# Designing a minibinder against an acyl-ACP thioesterase

A loop tyrosine, flanked by a lysine and a phenylalanine, marks this site on an acyl-ACP thioesterase from Lactobacillaceae. The binder is a helical protein of 72 residues. All structures and binding outcomes here are computed predictions, and none comes from an assay.

Target sequence: MTEKRTFSIEMEVPYYFVNFTGDMRLSALVDAMLLTSEKQLHQADIDSSEMVKNNGLGWVVVQYHMDIDKMPRLGQKIKVTTQATSYNKYFFYRDFWIDDEEGNRMVSATSAFVLIDIKQRKIVSAADRLDDLFGAVETTKLKRFNRIKVPDDFDFQQQQHIGYYNIDVNKHVNNSYYFDWMVDTLDIDFIGSHQLTSMDIKYDKELNIKSQPIAYAKLDNTNNKSIHWIKNGDVLNVVAQFNWKNK

Starting binder: MRRVSKEELEELEEYLEEYEEKYGDNDHQDTLEGASEFVEEKGLKDEFDDPEDFDYFFNEILDESIEWFYNR

This is the structural model for those sequences.
Amino acid sequence: MTEKRTFSIEMEVPYYFVNFTGDMRLSALVDAMLLTSEKQLHQADIDSSEMVKNNGLGWVVVQYHMDIDKMPRLGQKIKVTTQATSYNKYFFYRDFWIDDEEGNRMVSATSAFVLIDIKQRKIVSAADRLDDLFGAVETTKLKRFNRIKVPDDFDFQQQQHIGYYNIDVNKHVNNSYYFDWMVDTLDIDFIGSHQLTSMDIKYDKELNIKSQPIAYAKLDNTNNKSIHWIKNGDVLNVVAQFNWKNK
Amino acid sequence: MRRVSKEELEELEEYLEEYEEKYGDNDHQDTLEGASEFVEEKGLKDEFDDPEDFDYFFNEILDESIEWFYNR
Repeated sequence: MTEKRTFSIEMEVPYYFVNFTGDMRLSALVDAMLLTSEKQLHQADIDSSEMVKNNGLGWVVVQYHMDIDKMPRLGQKIKVTTQATSYNKYFFYRDFWIDDEEGNRMVSATSAFVLIDIKQRKIVSAADRLDDLFGAVETTKLKRFNRIKVPDDFDFQQQQHIGYYNIDVNKHVNNSYYFDWMVDTLDIDFIGSHQLTSMDIKYDKELNIKSQPIAYAKLDNTNNKSIHWIKNGDVLNVVAQFNWKNK
Repeated sequence: MRRVSKEELEELEEYLEEYEEKYGDNDHQDTLEGASEFVEEKGLKDEFDDPEDFDYFFNEILDESIEWFYNR
């Protein structure tokens, strides 16, 4: 039985990671977490681009849940940590957390990943294809994430333009932009007066350069909760639920 | 080693159909969550003495559920 391994990076929150309030953008937060797991893989000589090129298989994130006690701010030194926790035949779970310099927990997150066959666009069993599981434990229990129901109506909508900046090396829209599009559907006054306390997101269909997606949002001001979803025509691409508190 | 019976497979598929109708727009992840709930609700883990035998059975349930999903 191997011990679950952690991997950490330390960084100072740079100017281009924050929004007008000085808080780290949700998209940047997720990018920092993914960078941390990418560095763990690289340290273990696991190259995800070689996996696509040589085997036609790609890892995709399907869900995140995140709790935010305090969002990192411009100039703050933080420690971002990742740990692969458990897996079954199809799902692989990884945790992330962010601590300040004194070790106080600021953010914690849980994620679920699947391996897909790129040509068939179907999930495949990945248990026998992993070189290193970093001590993650095989389990028959699936981690439960909040199910998010898309409302019948919306309060806000915004047409999105997909361009050169949005497409990653795999020729699909980088999922981090979904957070920016979702938050941007809300009034800037709401964003300036509220702090995100948790989020859940579930990814379904990917977007590409030809997509013409619309971001929708429904805001429940009474409970400080918003539901966000992005559709390309009739196809649902992603759905999220955000919880907020007054600043 | 205990395998998934034909009767259990039929029950699983009925469960997954009802699960999809209940939640709508199920994807592969929702389907496997439904399969896990099926195993829990039926108490099937309690039928096994050896955890490894249950793990094998559970993986068969996942395999059958993914096959159902792509052929539904």

That tyrosine is the target's Tyr90. The binder's helices 2 and 3 meet it and the target's hydrophobic Val62, Phe91, Ile123 and Leu142, while acidic binder side chains pair with target Lys89, Arg144, Arg147 and Lys202. Each candidate makes substitutions in the running best, initially the starting binder.

1. Q: What happens with Asp30→Pro and Glu40→Gln in helix 2, plus Leu62→Ala in helix 3?
A: The modelled interaction gets weaker, and the binder sits differently. Asp30's salt bridges to target Arg147 and Lys202 disappear, as does Glu40's to Arg144. The short Ala62 loses leucine's contact with target Asn88 and Tyr90. Proline may also strain the helix, but these effects cannot be separated.

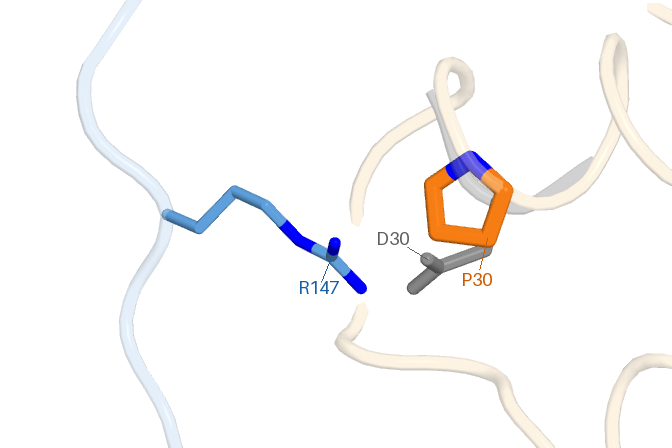
Asp30→Pro near target Arg147, with the old binder laid onto the new pose, the old side chain gray, the new one orange and target residues blue. Each close-up shows one of several predicted models, with close polar atoms joined by dashes; the text follows the consensus of the predictions, so the two can differ.

2. Q: How does Tyr19→Gln in helix 1 fare alongside Asp63→Val in helix 3?
A: The modelled interaction becomes far weaker, with no reliable placement of the binder. Previously, Tyr19 hydrogen-bonds to target Arg147, and Asp63 forms a salt bridge with target Lys89 and a hydrogen bond with Tyr90. Valine's side chain can make neither bond, which plausibly contributes.

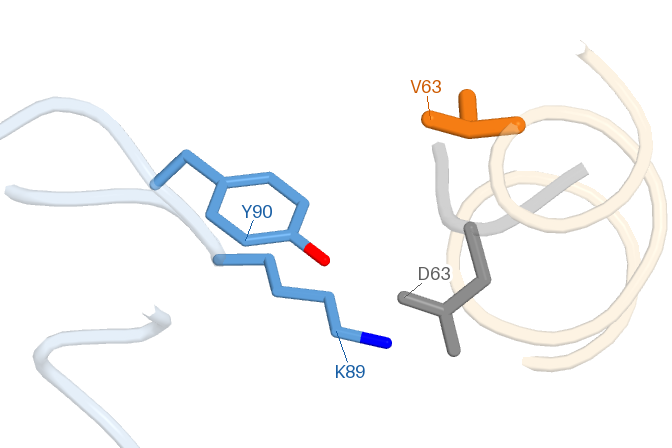
Asp63→Val beside target Lys89 and Tyr90.

3. Q: What if helix 3 takes Leu62→Glu and Asp63→Gln?
A: This weakens the modelled interaction. Glu62 gives up leucine's contact with target Asn88 and Tyr90, and neutral Gln63 only grazes Lys89 and Tyr90. The binder shifts, and a new salt bridge from its Arg72 to target Asp204 apparently cannot compensate.

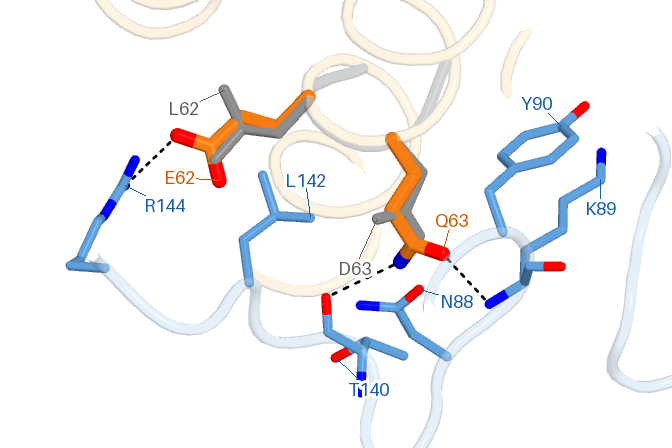
Leu62→Glu and Asp63→Gln near target Asn88, Lys89 and Tyr90, with the old binder laid onto the new pose.

4. Q: What comes of His28→Phe and Gln29→Leu in helix 2, with Leu62→Phe?
A: The modelled interaction is about unchanged. Phe28 reaches beyond target Ile123 to Val62, Phe91 and Val114, and Phe62 lies against target Tyr90 and Leu142. However, Leu29 loses the hydrogen bond to target Gln63, and binder Phe54 leaves target Thr140. Gains and losses may cancel, and the starting binder remains the running best.

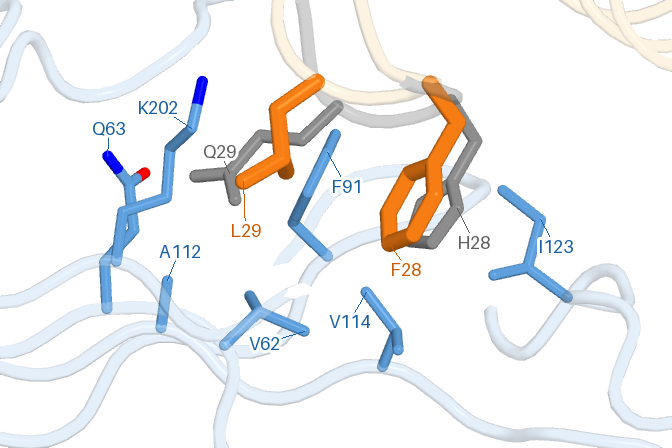
His28→Phe and Gln29→Leu among target Val62, Gln63, Phe91 and Ile123.

5. Q: How about Glu33→Asp and Ser36→Tyr, both in helix 2?
A: A weaker modelled interaction results. Position 33 only brushes the target before and after. Tyr36 keeps serine's contact with target Leu142 and adds Arg144, so the contacts alone do not explain the decline. Perhaps the ring is too bulky here.

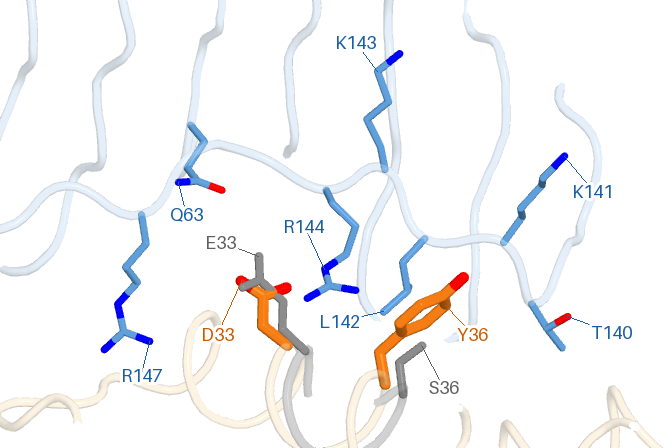
Glu33→Asp and Ser36→Tyr near target Leu142, Arg144 and Arg147.

6. Q: What follows from Gln29→Val in helix 2 and Asp55→Lys in helix 3?
A: The modelled interaction gets far stronger, and this candidate becomes the running best. Val29 gives up target Gln63, keeps Val62 and Phe91, and adds Lys202. Where Asp55 only skims target Thr140, Lys55 rests against it and forms a salt bridge with Glu138. Both a compact hydrophobic group and a complementary charge seem suitable, though neither is tested alone.

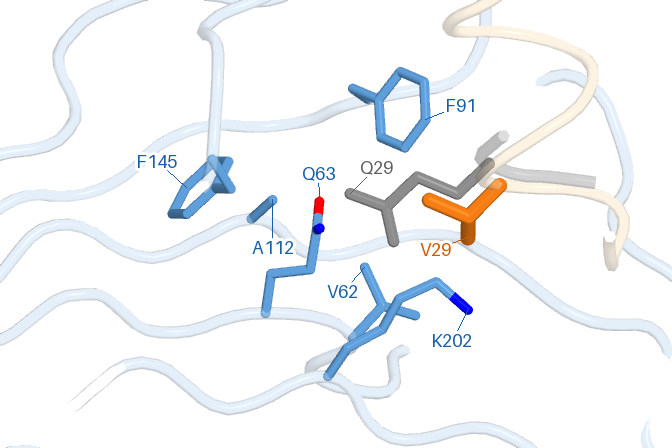
Gln29→Val among target Val62, Gln63, Phe91 and Lys202.

7. Q: What do Asn26→Asp, in the loop before helix 2, and Leu32→Ala, within that helix, do?
A: They leave the modelled interaction far weaker, in a different pose. Asn26's hydrogen bond to target Arg147 gives way to a backbone hydrogen bond with Arg144. Leu32 lies against target Tyr90 and Phe91, whereas Ala32 ends up at Thr140. Shortening the leucine probably removes a hydrophobic anchor.

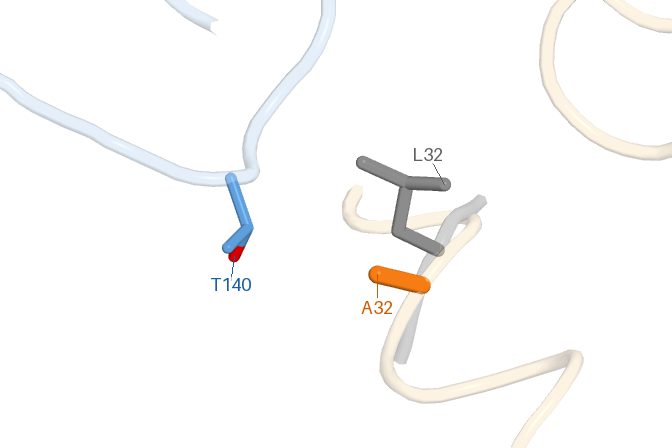
Leu32→Ala near target Thr140, with the old binder laid onto the new pose.

8. Q: Where do Asn26→Leu, His28→Glu and, in helix 3, Phe58→Trp lead?
A: To a stronger modelled interaction, so all three join the running best. The larger Trp58 retains target Thr140 and Leu142 and adds Asn88 and Lys141. Glu28 still meets target Ile123, while Leu26 drops the hydrogen bond to Arg147, which thus appears dispensable. Tryptophan's broader coverage may help, but the gain belongs to the set.

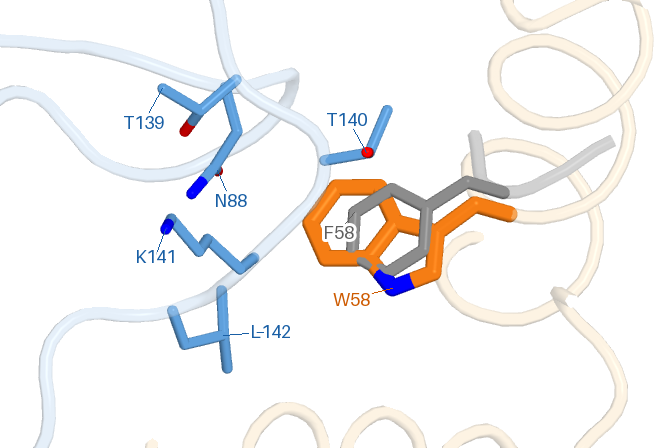
Phe58→Trp beside target Asn88, Thr140, Lys141 and Leu142.

9. Q: What is the effect of Ser36→Glu with Lys45→Arg in a loop and Ile66→Leu in helix 3?
A: The modelled interaction is far weaker, and no dependable pose emerges. In the running best, Ser36 touches target Leu142, Ile66 touches target Tyr90, and Lys45 has no lasting partner. A longer, charged side chain beside hydrophobic Leu142 is a plausible cause.

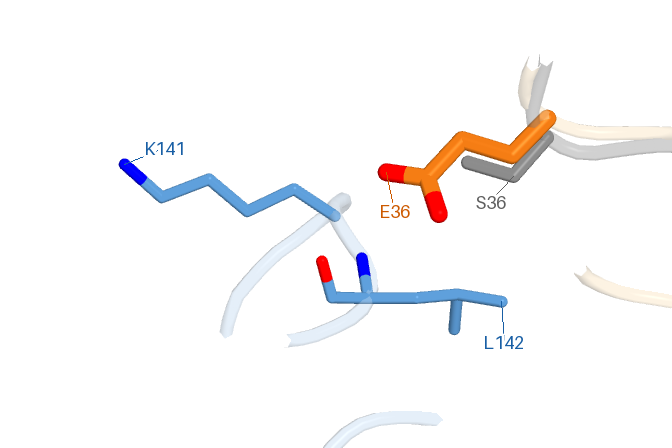
Ser36→Glu near target Lys141 and Leu142, with the candidate laid onto the earlier pose.

10. Q: And Glu37→Ser in helix 2 with Asn59→Gln in helix 3?
A: The modelled interaction weakens sharply, leaving the binder's position uncertain. Serine cannot reproduce Glu37's salt bridge to target Arg144, and glutamine lengthens a side chain that sits against target Lys89. Either could be responsible.

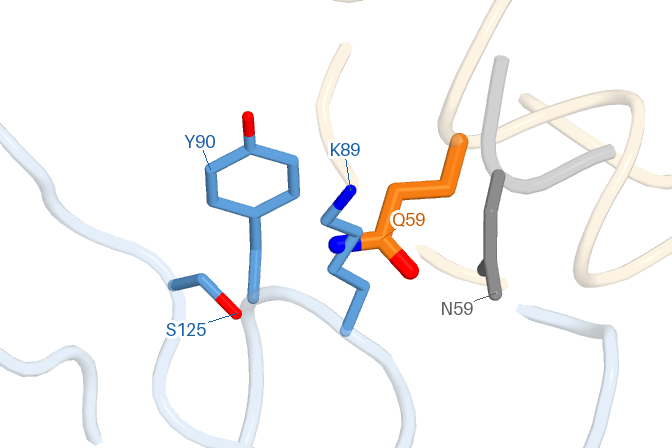
Asn59→Gln near target Lys89 and Tyr90, with the candidate laid onto the earlier pose.

11. Q: How do Lys45→Arg and Ile66→Leu behave with Trp58→Phe?
A: The modelled interaction holds roughly level, and the running best stays. Arg45 gains a hydrogen bond to target Thr140, and Leu66 keeps the contact with Tyr90. Phe58 gives up target Asn88 and Lys141, and binder Tyr70 loses its hydrogen bond to the backbone of target Ile123. That Arg45 and Leu66 are tolerated here points toward Glu36 as the problem in candidate 9.

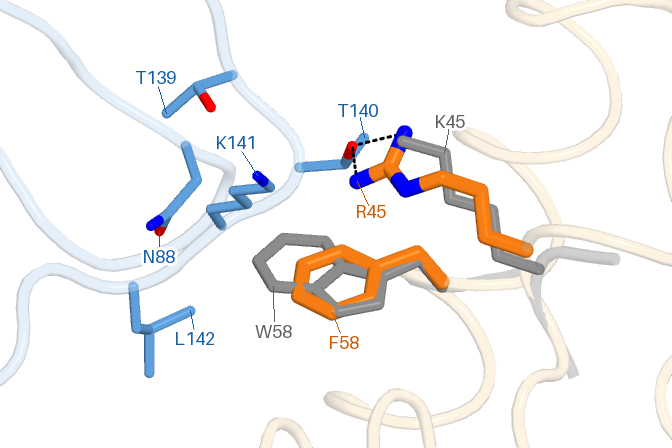
Trp58→Phe and Lys45→Arg near target Asn88, Thr140 and Leu142.

12. Q: What happens when Ser36→Glu accompanies Trp58→Phe?
A: The modelled interaction gets far weaker. The binder shifts, and Glu36 bonds with target Lys89 and Tyr90 instead of lying against Leu142. Phe58 has no consistent partner, binder Tyr23 leaves target Arg147, and binder Glu40 loses its salt bridge to Arg144. The glutamate seems to gain polar partners at the wider interface's expense.

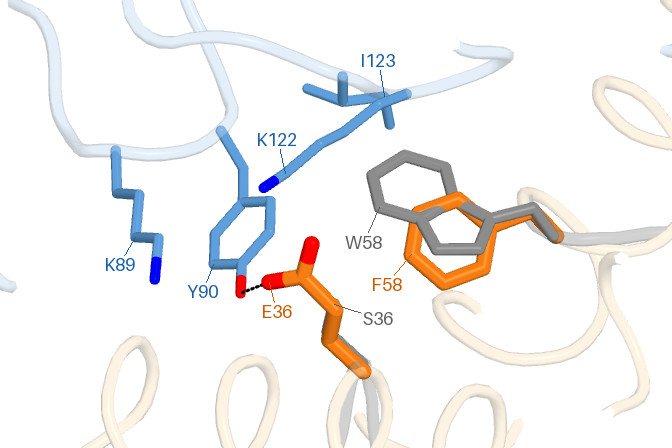
Ser36→Glu and Trp58→Phe with target Lys89 and Tyr90, the old binder laid onto the new pose.

13. Q: What about Tyr23→Phe in helix 1 and Glu40→Arg in helix 2?
A: Together they make the modelled interaction weaker. Phe23 preserves the contact with target Arg147, but Arg40 replaces a salt bridge to target Arg144 with a nearby like charge. That charge reversal is the likelier explanation.

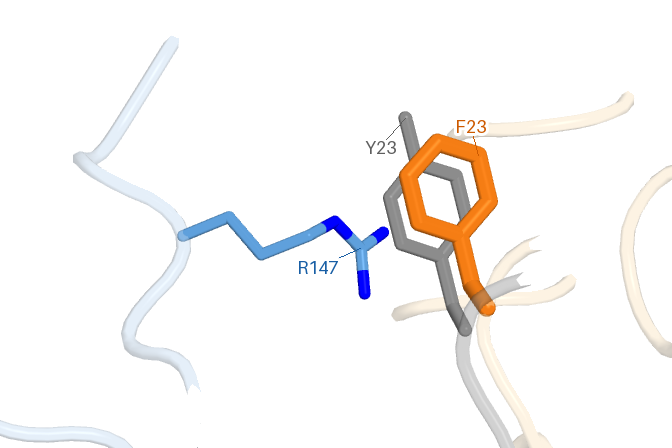
Tyr23→Phe beside target Arg147.

14. Q: What results from Lys42→Glu in helix 2, combined with Ser36→Glu and Trp58→Phe?
A: The modelled interaction comes out far weaker, with no trustworthy pose. Lys42 has no regular target contact to lose, and Phe58 is tolerated in candidate 11. Suspicion again falls on replacing the serine beside target Leu142 with glutamate.

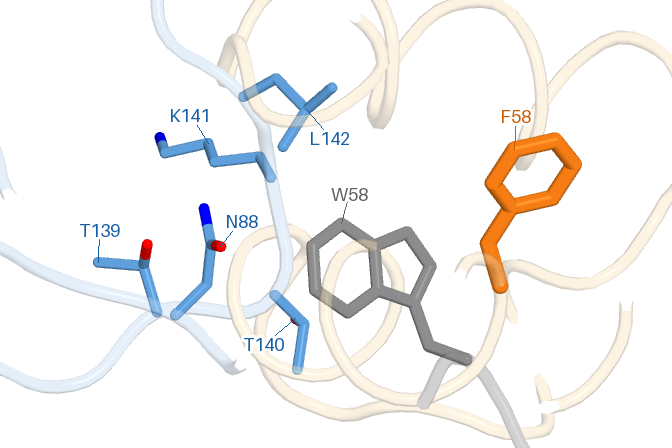
Trp58→Phe near target Asn88, Thr140 and Leu142, with the candidate laid onto the earlier pose.

15. Q: How does Glu7→Lys in helix 1 fare with Glu33→Leu and Glu37→Asp in helix 2?
A: The modelled interaction stays much the same, so these substitutions are not kept. Position 7 makes no lasting contact either way. Leu33 stays against target Leu142, trading a salt bridge with Arg147 for contact with Arg144. Asp37 retains the salt bridge to target Arg144, suggesting that charge matters more than length there.

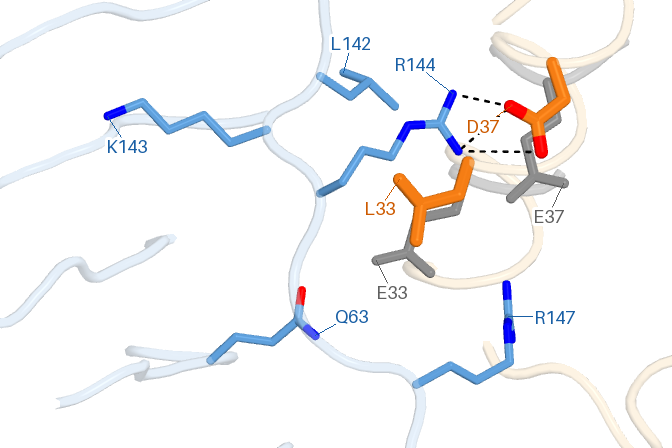
Glu33→Leu and Glu37→Asp near target Leu142, Arg144 and Arg147.

The best design overall is candidate 8, with a modelled interaction far stronger than the starting binder's. It carries Asn26→Leu, His28→Glu, Gln29→Val, Asp55→Lys and Phe58→Trp.

Final binder: MRRVSKEELEELEEYLEEYEEKYGDLDEVDTLEGASEFVEEKGLKDEFDDPEDFKYFWNEILDESIEWFYNR

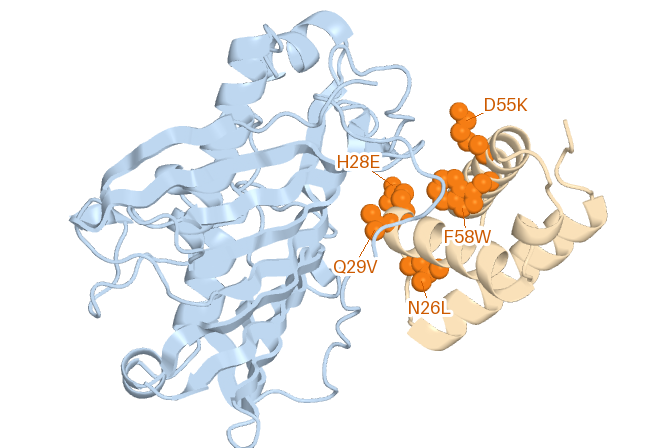
The final complex, with the target pale blue, the binder pale orange and side chains that differ from the start as orange spheres.

The predictions favor a hydrophobic centre: binder Val29 against target Val62 and Phe91, binder Leu32, Leu62 and Ile66 around target Tyr90, and an aromatic ring at position 58 against target Thr140 and Leu142. Around it they favor complementary charges, with binder Asp30 facing target Arg147 and Lys202, acids at 37 and 40 facing Arg144, Asp63 facing Lys89, and Lys55 facing Glu138.

Because the substitutions come in groups, preferences at single positions remain inferences. With that caution, the predictions favor keeping a small serine at binder position 36, rather than glutamate or tyrosine, and avoiding alanine at 32 or 62, proline at 30, and loss of the negative charge at 37, 40 or 63.